A tryptophan on one of the target's helices sits at the heart of this site, between a hydrophobic patch and a more polar edge. The target is an HPt domain-containing protein from Alphaproteobacteria, and the binder is a nanobody.

Target sequence: MTDTAPAPLALLDRDHLNAMTGGDQSLAVEVIEIFRHQAEIWSRLLDPMADRSQWADAAHTLKGASLGIGALRLASICEKAERLGRGEATPSRTAAAVMLGDVKDTLGDTLEAVARAAYELASPGPKRSS

Starting nanobody: EVQLLESGGGEVQPGGSLRLSCAASGFSFSDSAMSWYRQAPGKQREWVSVISFNGHTSYAESVKGRFTISRDNAKNTLYLQMSSLRAEDTAVYYCAKFAVVGSLLVAYWGQGTLVTVKP

This is the structural model for those sequences.
Amino acid sequence: MTDTAPAPLALLDRDHLNAMTGGDQSLAVEVIEIFRHQAEIWSRLLDPMADRSQWADAAHTLKGASLGIGALRLASICEKAERLGRGEATPSRTAAAVMLGDVKDTLGDTLEAVARAAYELASPGPKRSS
Amino acid sequence: EVQLLESGGGEVQPGGSLRLSCAASGFSFSDSAMSWYRQAPGKQREWVSVISFNGHTSYAESVKGRFTISRDNAKNTLYLQMSSLRAEDTAVYYCAKFAVVGSLLVAYWGQGTLVTVKP
Repeated sequence: MTDTAPAPLALLDRDHLNAMTGGDQSLAVEVIEIFRHQAEIWSRLLDPMADRSQWADAAHTLKGASLGIGALRLASICEKAERLGRGEATPSRTAAAVMLGDVKDTLGDTLEAVARAAYELASPGPKRSS
Repeated sequence: EVQLLESGGGEVQPGGSLRLSCAASGFSFSDSAMSWYRQAPGKQREWVSVISFNGHTSYAESVKGRFTISRDNAKNTLYLQMSSLRAEDTAVYYCAKFAVVGSLLVAYWGQGTLVTVKP
């Protein structure tokens, strides 16, 4: 049926976020908040009934934001959605709806992972018993 | 370096109009989605409108039908035409660009331009 893929891409690569922010918790929280805003804005344009250039543009932008926080699984599916919308043939409404539904499902899972990360950064102290 | 410079703010009566401009430099403007945000005194910064690379737009419900976002790629300029202004539109308005720099999502903000709708 489908090829066996490697282990699923991470919903949120915490090592990416930590490395890029240099362990600065305040900066990491800010980056997460930028992502939440971008997700809110661009998810409004993931409409399979709209022109395909609209949802392809939204998928492209959300892919970039996802890479910028280490949300690798969402970035991967956004790339697939962008490719579907920018291909030579116009996808059927059903194909578009299935693809964008998968994007939105993955976005929901990603936002949950992001919320958990933000909570952990805001709540736990910087050290435990040493 | 990315620079965003807003202008066009000022004082206006209720029902009036203003056109805000954002001069952009230091990046490929035509390849970038652009946004307007605003921040009223004592409130959190809120999204107003977005325009994609290809000109697709979306608006916050509170401004839909009254505000129009547009872009002029030849002049590297983002615009916000505001009409039917109300007291609740009083805020500092910011243009914004989001990018990935060194594998990290970042936001660039202008300095802002104040819009005051007089009672």

Structures and outcomes are computed, not measured: each effect reflects how a prediction model rates the interface. Numbering runs sequentially along each chain, not by an antibody scheme.

In the starting design, the first baseline, that tryptophan, Trp42, meets binder Ala33, Val50 and Ser52. CDR2 covers the edge around target Asp57, and CDR3 lies across the hydrophobic patch.

## Step 1: position 103

Methionine in place of Ser103 in CDR3 is favored by the calculation and enters the baseline. It keeps the backbone hydrogen bond to target His16 and the contact with Met20. The longer side chain also rests against His16, which may explain the gain.

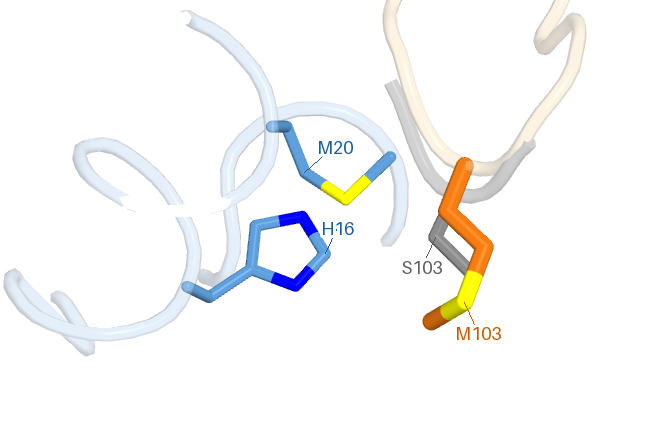
Methionine (new, orange) in place of Ser103 (old, gray), beside target His16 and Met20 (blue). Here and below, any dashes link polar atoms that lie close in one sampled model; the text follows the consensus of the predictions, so the two can differ.

## Step 2: position 53

With histidine in place of Phe53 in CDR2, the modelled interaction gets much weaker. Phenylalanine lies against target Asp57 and His60, whereas the variant cannot be placed reliably. A smaller, more polar ring may cover that surface poorly.

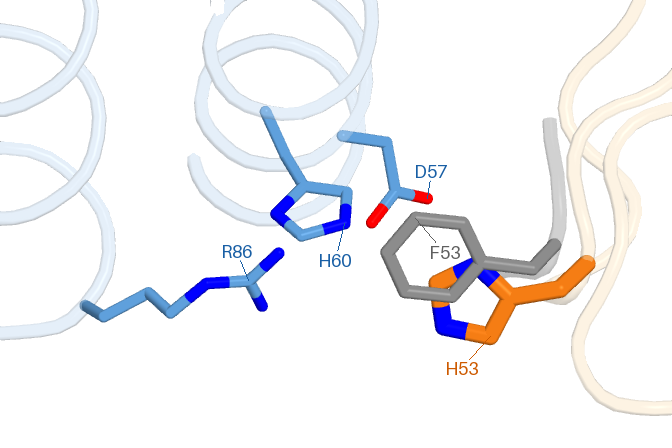
Histidine in place of Phe53, with target Asp57, His60 and Arg86.

## Step 3: position 52

Glycine in place of Ser52 in CDR2 is strongly disfavored. Serine touches target Trp42 and hydrogen-bonds to Asp57. The variant has no dependable docking, plausibly because glycine removes the hydroxyl and loosens the loop.

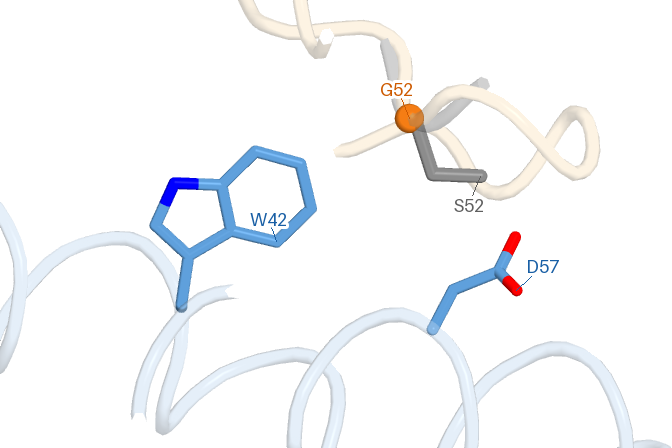
Glycine in place of Ser52, overlaid on the baseline pose, with target Trp42 and Asp57.

## Step 4: positions 53, 105 and 107

Leucine in place of Phe53, arginine in place of Leu105 and tyrosine in place of Ala107 greatly weaken the modelled interaction. The binder's placement becomes uncertain. Baseline Leu105 nestles among target Ile34, Phe35, Ala65 and Gly68, an unlikely home for a charge, but the other substitutions could share the blame.

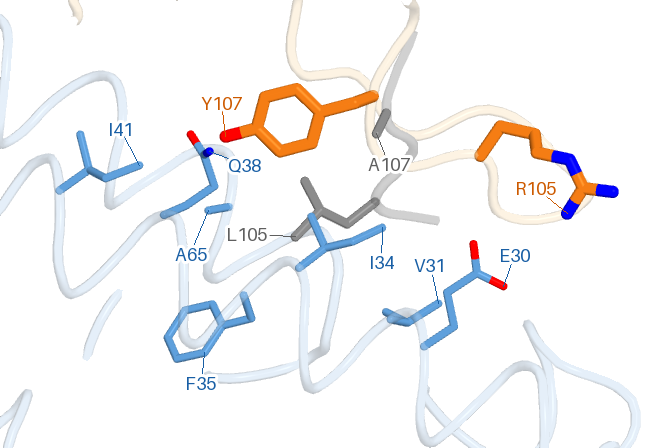
Arginine in place of Leu105 and tyrosine in place of Ala107, overlaid on the baseline pose near target Ile34, Phe35 and Ala65.

## Step 5: position 53

The calculation strongly disfavors serine in place of Phe53. As with histidine, no trustworthy arrangement emerges. Both results suggest that the surface at target Asp57 and His60 prefers a broad nonpolar ring to a hydrogen-bonding partner.

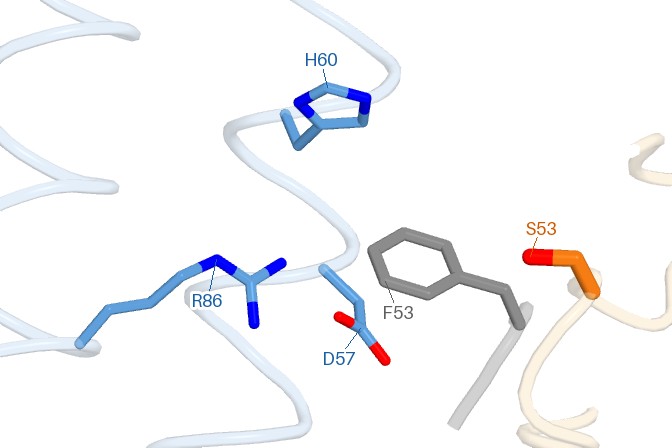
Serine in place of Phe53, with target Asp57, His60 and Arg86.

## Step 6: position 54

Glycine in place of Asn54 in CDR2 makes the modelled interaction stronger and is carried forward. Asparagine's side-chain contacts with target Asp57 disappear, while the backbone hydrogen bond remains. Lost contacts do not explain a gain; perhaps glycine lets the turn form with less strain.

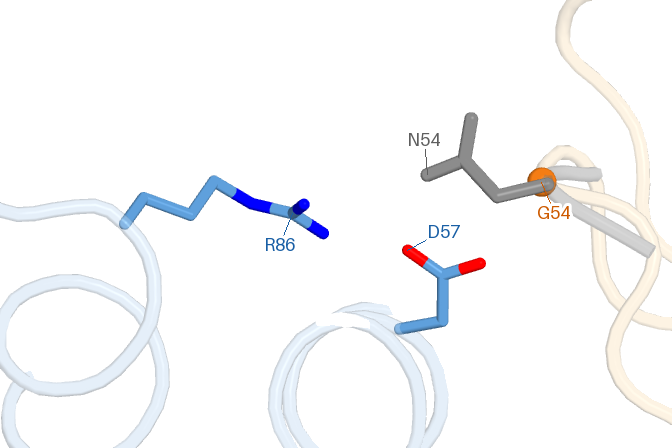
Glycine in place of Asn54, with target Asp57 and Arg86.

## Step 7: positions 59, 103 and 107

Aspartate in place of Tyr59, glycine in place of Met103 and leucine in place of Ala107 are favored together, and all join the baseline. In CDR3, Leu107 settles against target Ile34, which alanine only grazes, and binder Phe98 shifts from Ile34 to Thr61 and Ala65. Gly103 gives up the hydrogen bond to target His16 and most of methionine's contact, while position 59 still just brushes Arg44. Better hydrophobic packing may be responsible, but no substitution is isolated.

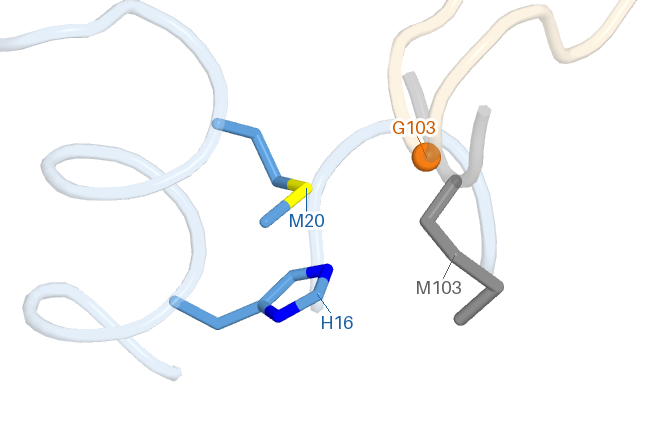
Glycine in place of Met103, with target His16 and Met20.

## Step 8: position 56

Alanine in place of His56 in CDR2 is disfavored. Histidine hydrogen-bonds to target Ser53 and the backbone of Gln54. Alanine retains only a contact with Gln54, so this edge appears to reward a longer, polar side chain.

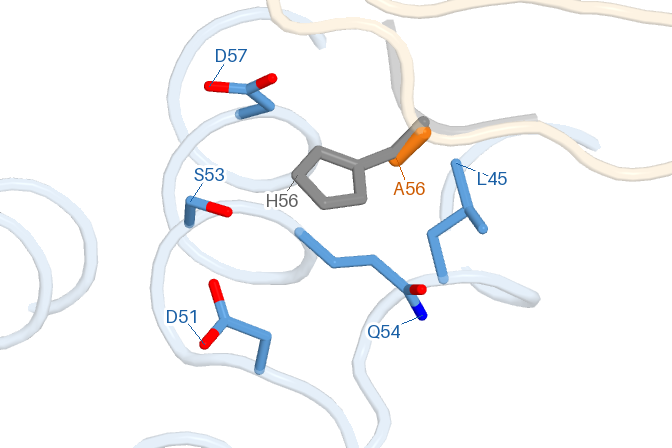
Alanine in place of His56, near target Ser53 and Gln54.

## Step 9: position 103

The modelled interaction gets weaker with histidine in place of Gly103. The ring leans on target His16 and Met20, which glycine hardly reaches, but binder Leu104 trades target Thr21 for Leu27. Disturbing that neighbour may cost more than the ring adds.

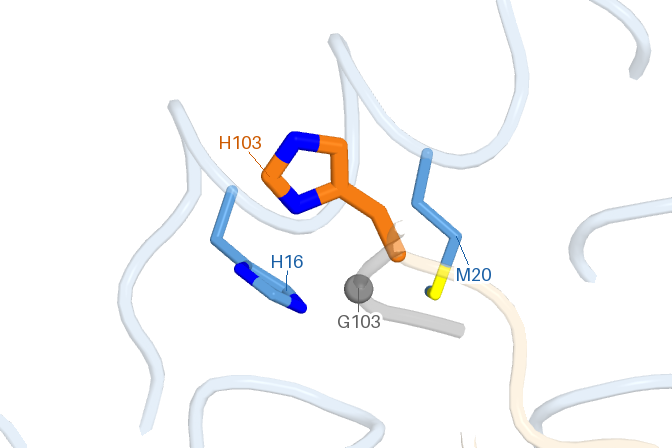
Histidine in place of Gly103, with target His16 and Met20.

## Step 10: position 103

Phenylalanine in place of Gly103 is also disfavored. It too meets target His16 and Met20, and binder Leu104 loses Thr21 and Val31. New contacts from binder Phe98 to Ile34 and from Leu105 to Val31 apparently fail to compensate.

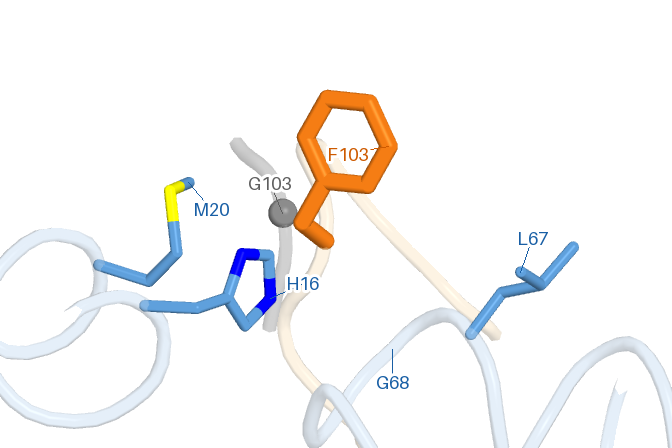
Phenylalanine in place of Gly103, with target His16, Met20, Leu67 and Gly68.

## Step 11: position 100

Threonine in place of Val100 in CDR3 leaves the modelled interaction essentially unchanged, so valine stays. Both sit against target Gly68, and their similar branched shapes seem to serve equally well.

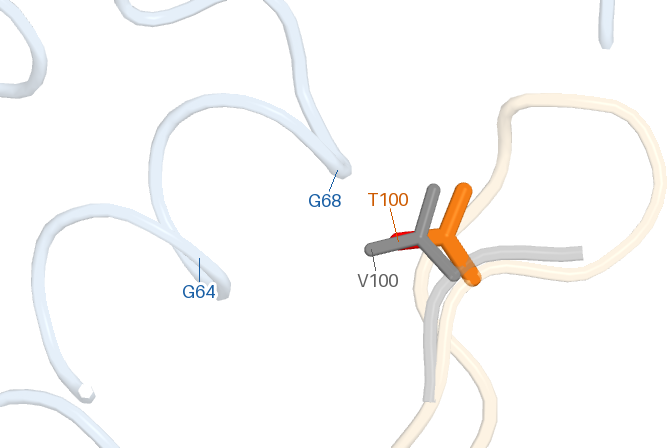
Threonine in place of Val100, with target Gly64 and Gly68.

## Step 12: positions 58, 59 and 103

Tyrosine in place of Ser58, glutamate in place of Asp59 and arginine in place of Gly103 are strongly disfavored. Tyr58 keeps target Leu45 and adds Arg44, which loses its contact with framework Trp47. Glu59 makes no lasting contact, and Arg103 reaches target His16 and Met20. Crowding near Trp47 is one possible cause among several.

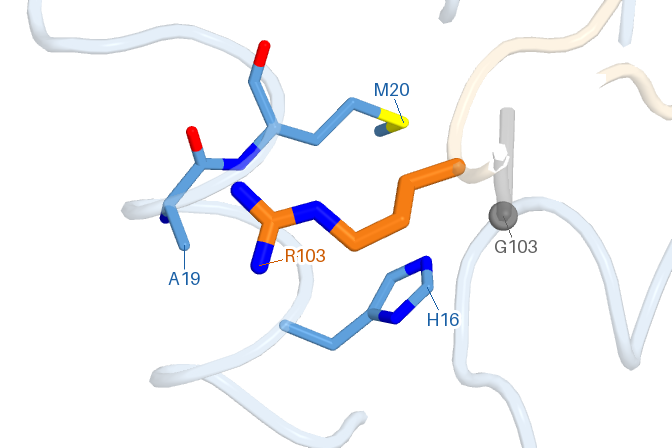
Arginine in place of Gly103, with target His16, Ala19 and Met20.

## Step 13: position 50

With tryptophan in place of Val50 in CDR2, the modelled interaction gets far weaker. The indole keeps target Ile41 and Trp42 and extends to Leu45 and Thr61. However, binder Ala33 and Ser52 lose Trp42, and framework Tyr37 loses its hydrogen bond to target His37. The bulk probably wedges apart a close fit.

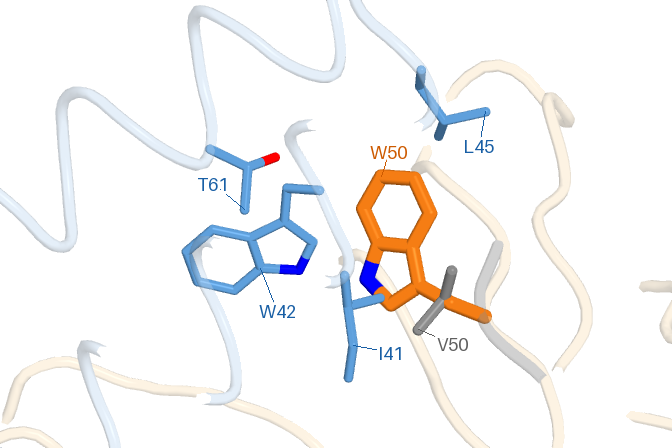
Tryptophan in place of Val50, with target Ile41, Trp42, Leu45 and Thr61.

## Step 14: positions 50, 54 and 58

Glycine in place of Val50, tyrosine in place of Gly54 and tryptophan in place of Ser58 are heavily disfavored. Gly50 loses target Ile41 and only skims Trp42. Tyr54 exchanges the backbone hydrogen bond for contacts with target Asp57 and Arg86. Trp58 reaches target Arg44 as binder Trp47 loses it, echoing step 12. Any of these could contribute.

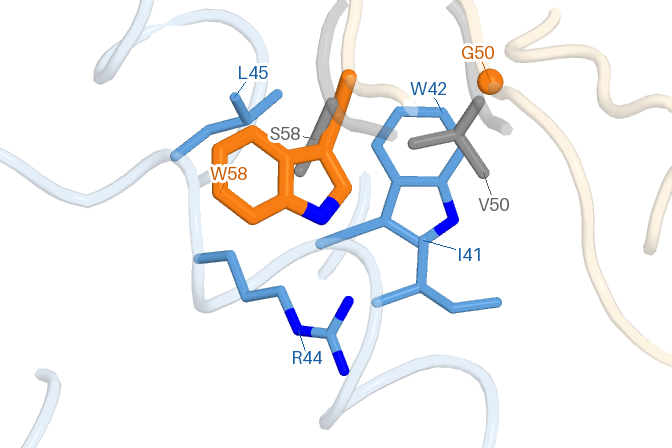
Tryptophan in place of Ser58 and glycine in place of Val50, with target Ile41, Trp42, Arg44 and Leu45.

## Step 15: positions 33, 54 and 58

Tyrosine in place of Ala33, glutamate in place of Gly54 and glycine in place of Ser58 sharply weaken the modelled interaction. Without a reliable complex, explanations are tentative: tyrosine in CDR1 may crowd target Trp42, glutamate may repel Asp57, and glycine may forfeit the Leu45 contact.

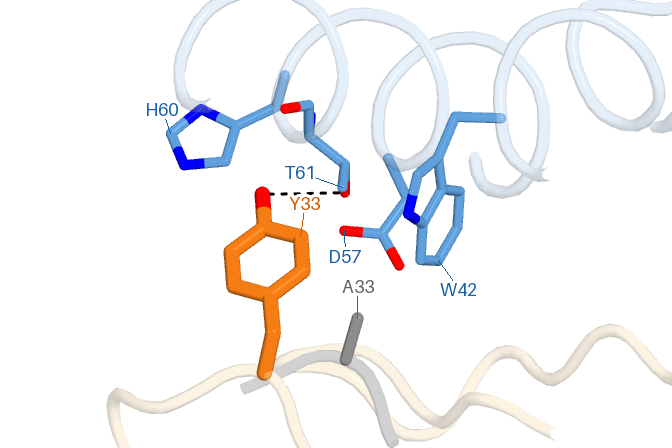
Tyrosine in place of Ala33, overlaid on the baseline pose, with target Trp42, Asp57, His60 and Thr61.

## Step 16: positions 56, 100 and 105

Tyrosine in place of His56, with prolines in place of Val100 and Leu105, comes out about level, and the baseline stands. Tyr56 hydrogen-bonds to target Asp51 instead of Ser53 and Gln54. Both prolines lose target Gly68, but Pro105 still occupies the hydrophobic patch and makes a backbone hydrogen bond to Gln38. Binder Val101 and Gly102 engage target Gly64, so the new contacts may offset the losses.

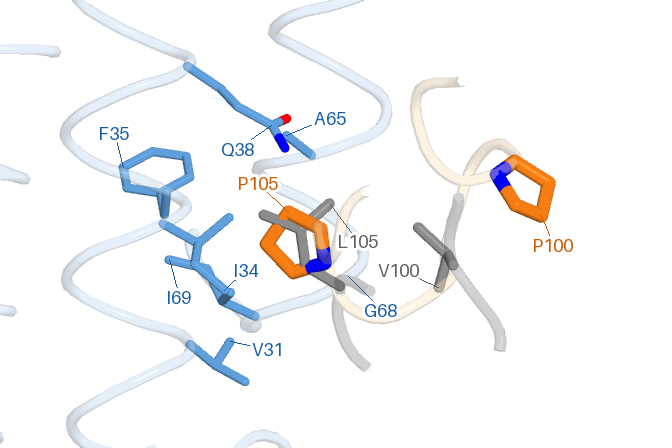
Prolines in place of Leu105 and Val100, near target Phe35, Gln38, Ala65 and Gly68.

## Step 17: position 105

Tyrosine in place of Leu105 is strongly disfavored by the calculation. Leucine fits among target Ile34, Phe35, Ala65, Gly68 and Ile69, with a backbone hydrogen bond to Gly68. Tyrosine keeps only Ala65, and binder Leu107 loses Ile34. The long, polar-tipped ring seems too large for this hollow.

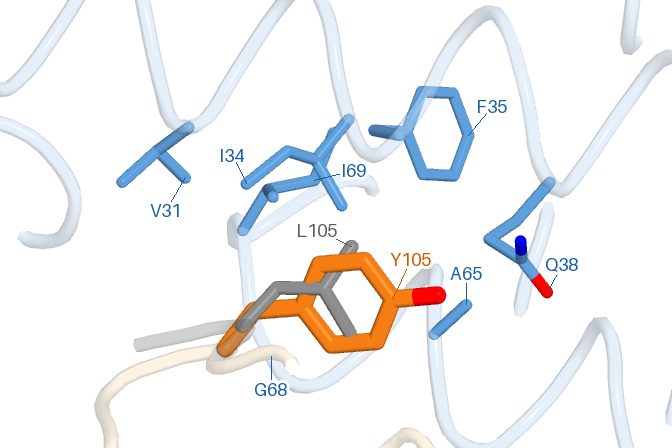
Tyrosine in place of Leu105, near target Ile34, Phe35, Ala65, Gly68 and Ile69.

## What the predictions favor

The best design is the baseline from step 7, whose modelled interaction is far stronger than the starting design's. It differs from the start by Gly54, Asp59, Gly103 and Leu107.

Final nanobody: EVQLLESGGGEVQPGGSLRLSCAASGFSFSDSAMSWYRQAPGKQREWVSVISFGGHTSDAESVKGRFTISRDNAKNTLYLQMSSLRAEDTAVYYCAKFAVVGGLLVLYWGQGTLVTVKP

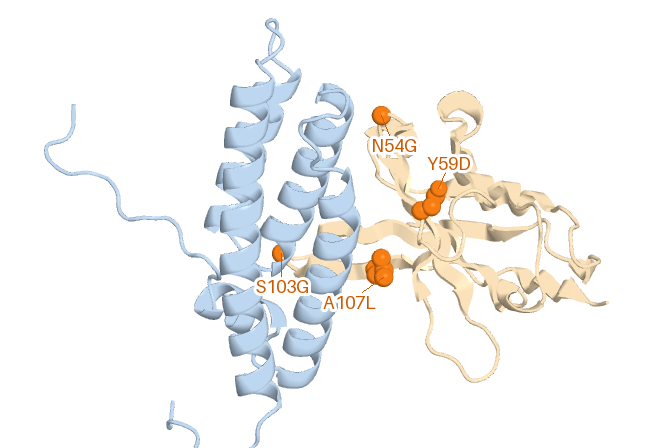
The final complex, with the target pale blue, the binder pale orange and side chains that differ from the start as orange spheres.

Around target Trp42, the predictions favor compact binder residues: Ala33, Val50 and Ser52, flanked by framework Trp47. At the polar edge, they favor the Ser52 hydrogen bond to target Asp57, phenylalanine at 53, glycine at 54 and a hydrogen-bonding ring at 56.

On the hydrophobic patch, they favor nonpolar CDR3 side chains, namely Phe98, Leu104, Leu105 and Leu107. Proline at 105 is tolerated in one combination, and position 100 accepts valine or threonine.

The predictions argue against tryptophan at 50, glycine at 52, smaller polar residues at 53, alanine at 56, rings at 103 and tyrosine at 105. Bulky residues at 33 or 58 and a charge at 105 are also suspect, though tested only in combinations. Added bulk tends to be disfavored where it pushes neighbouring residues off the target.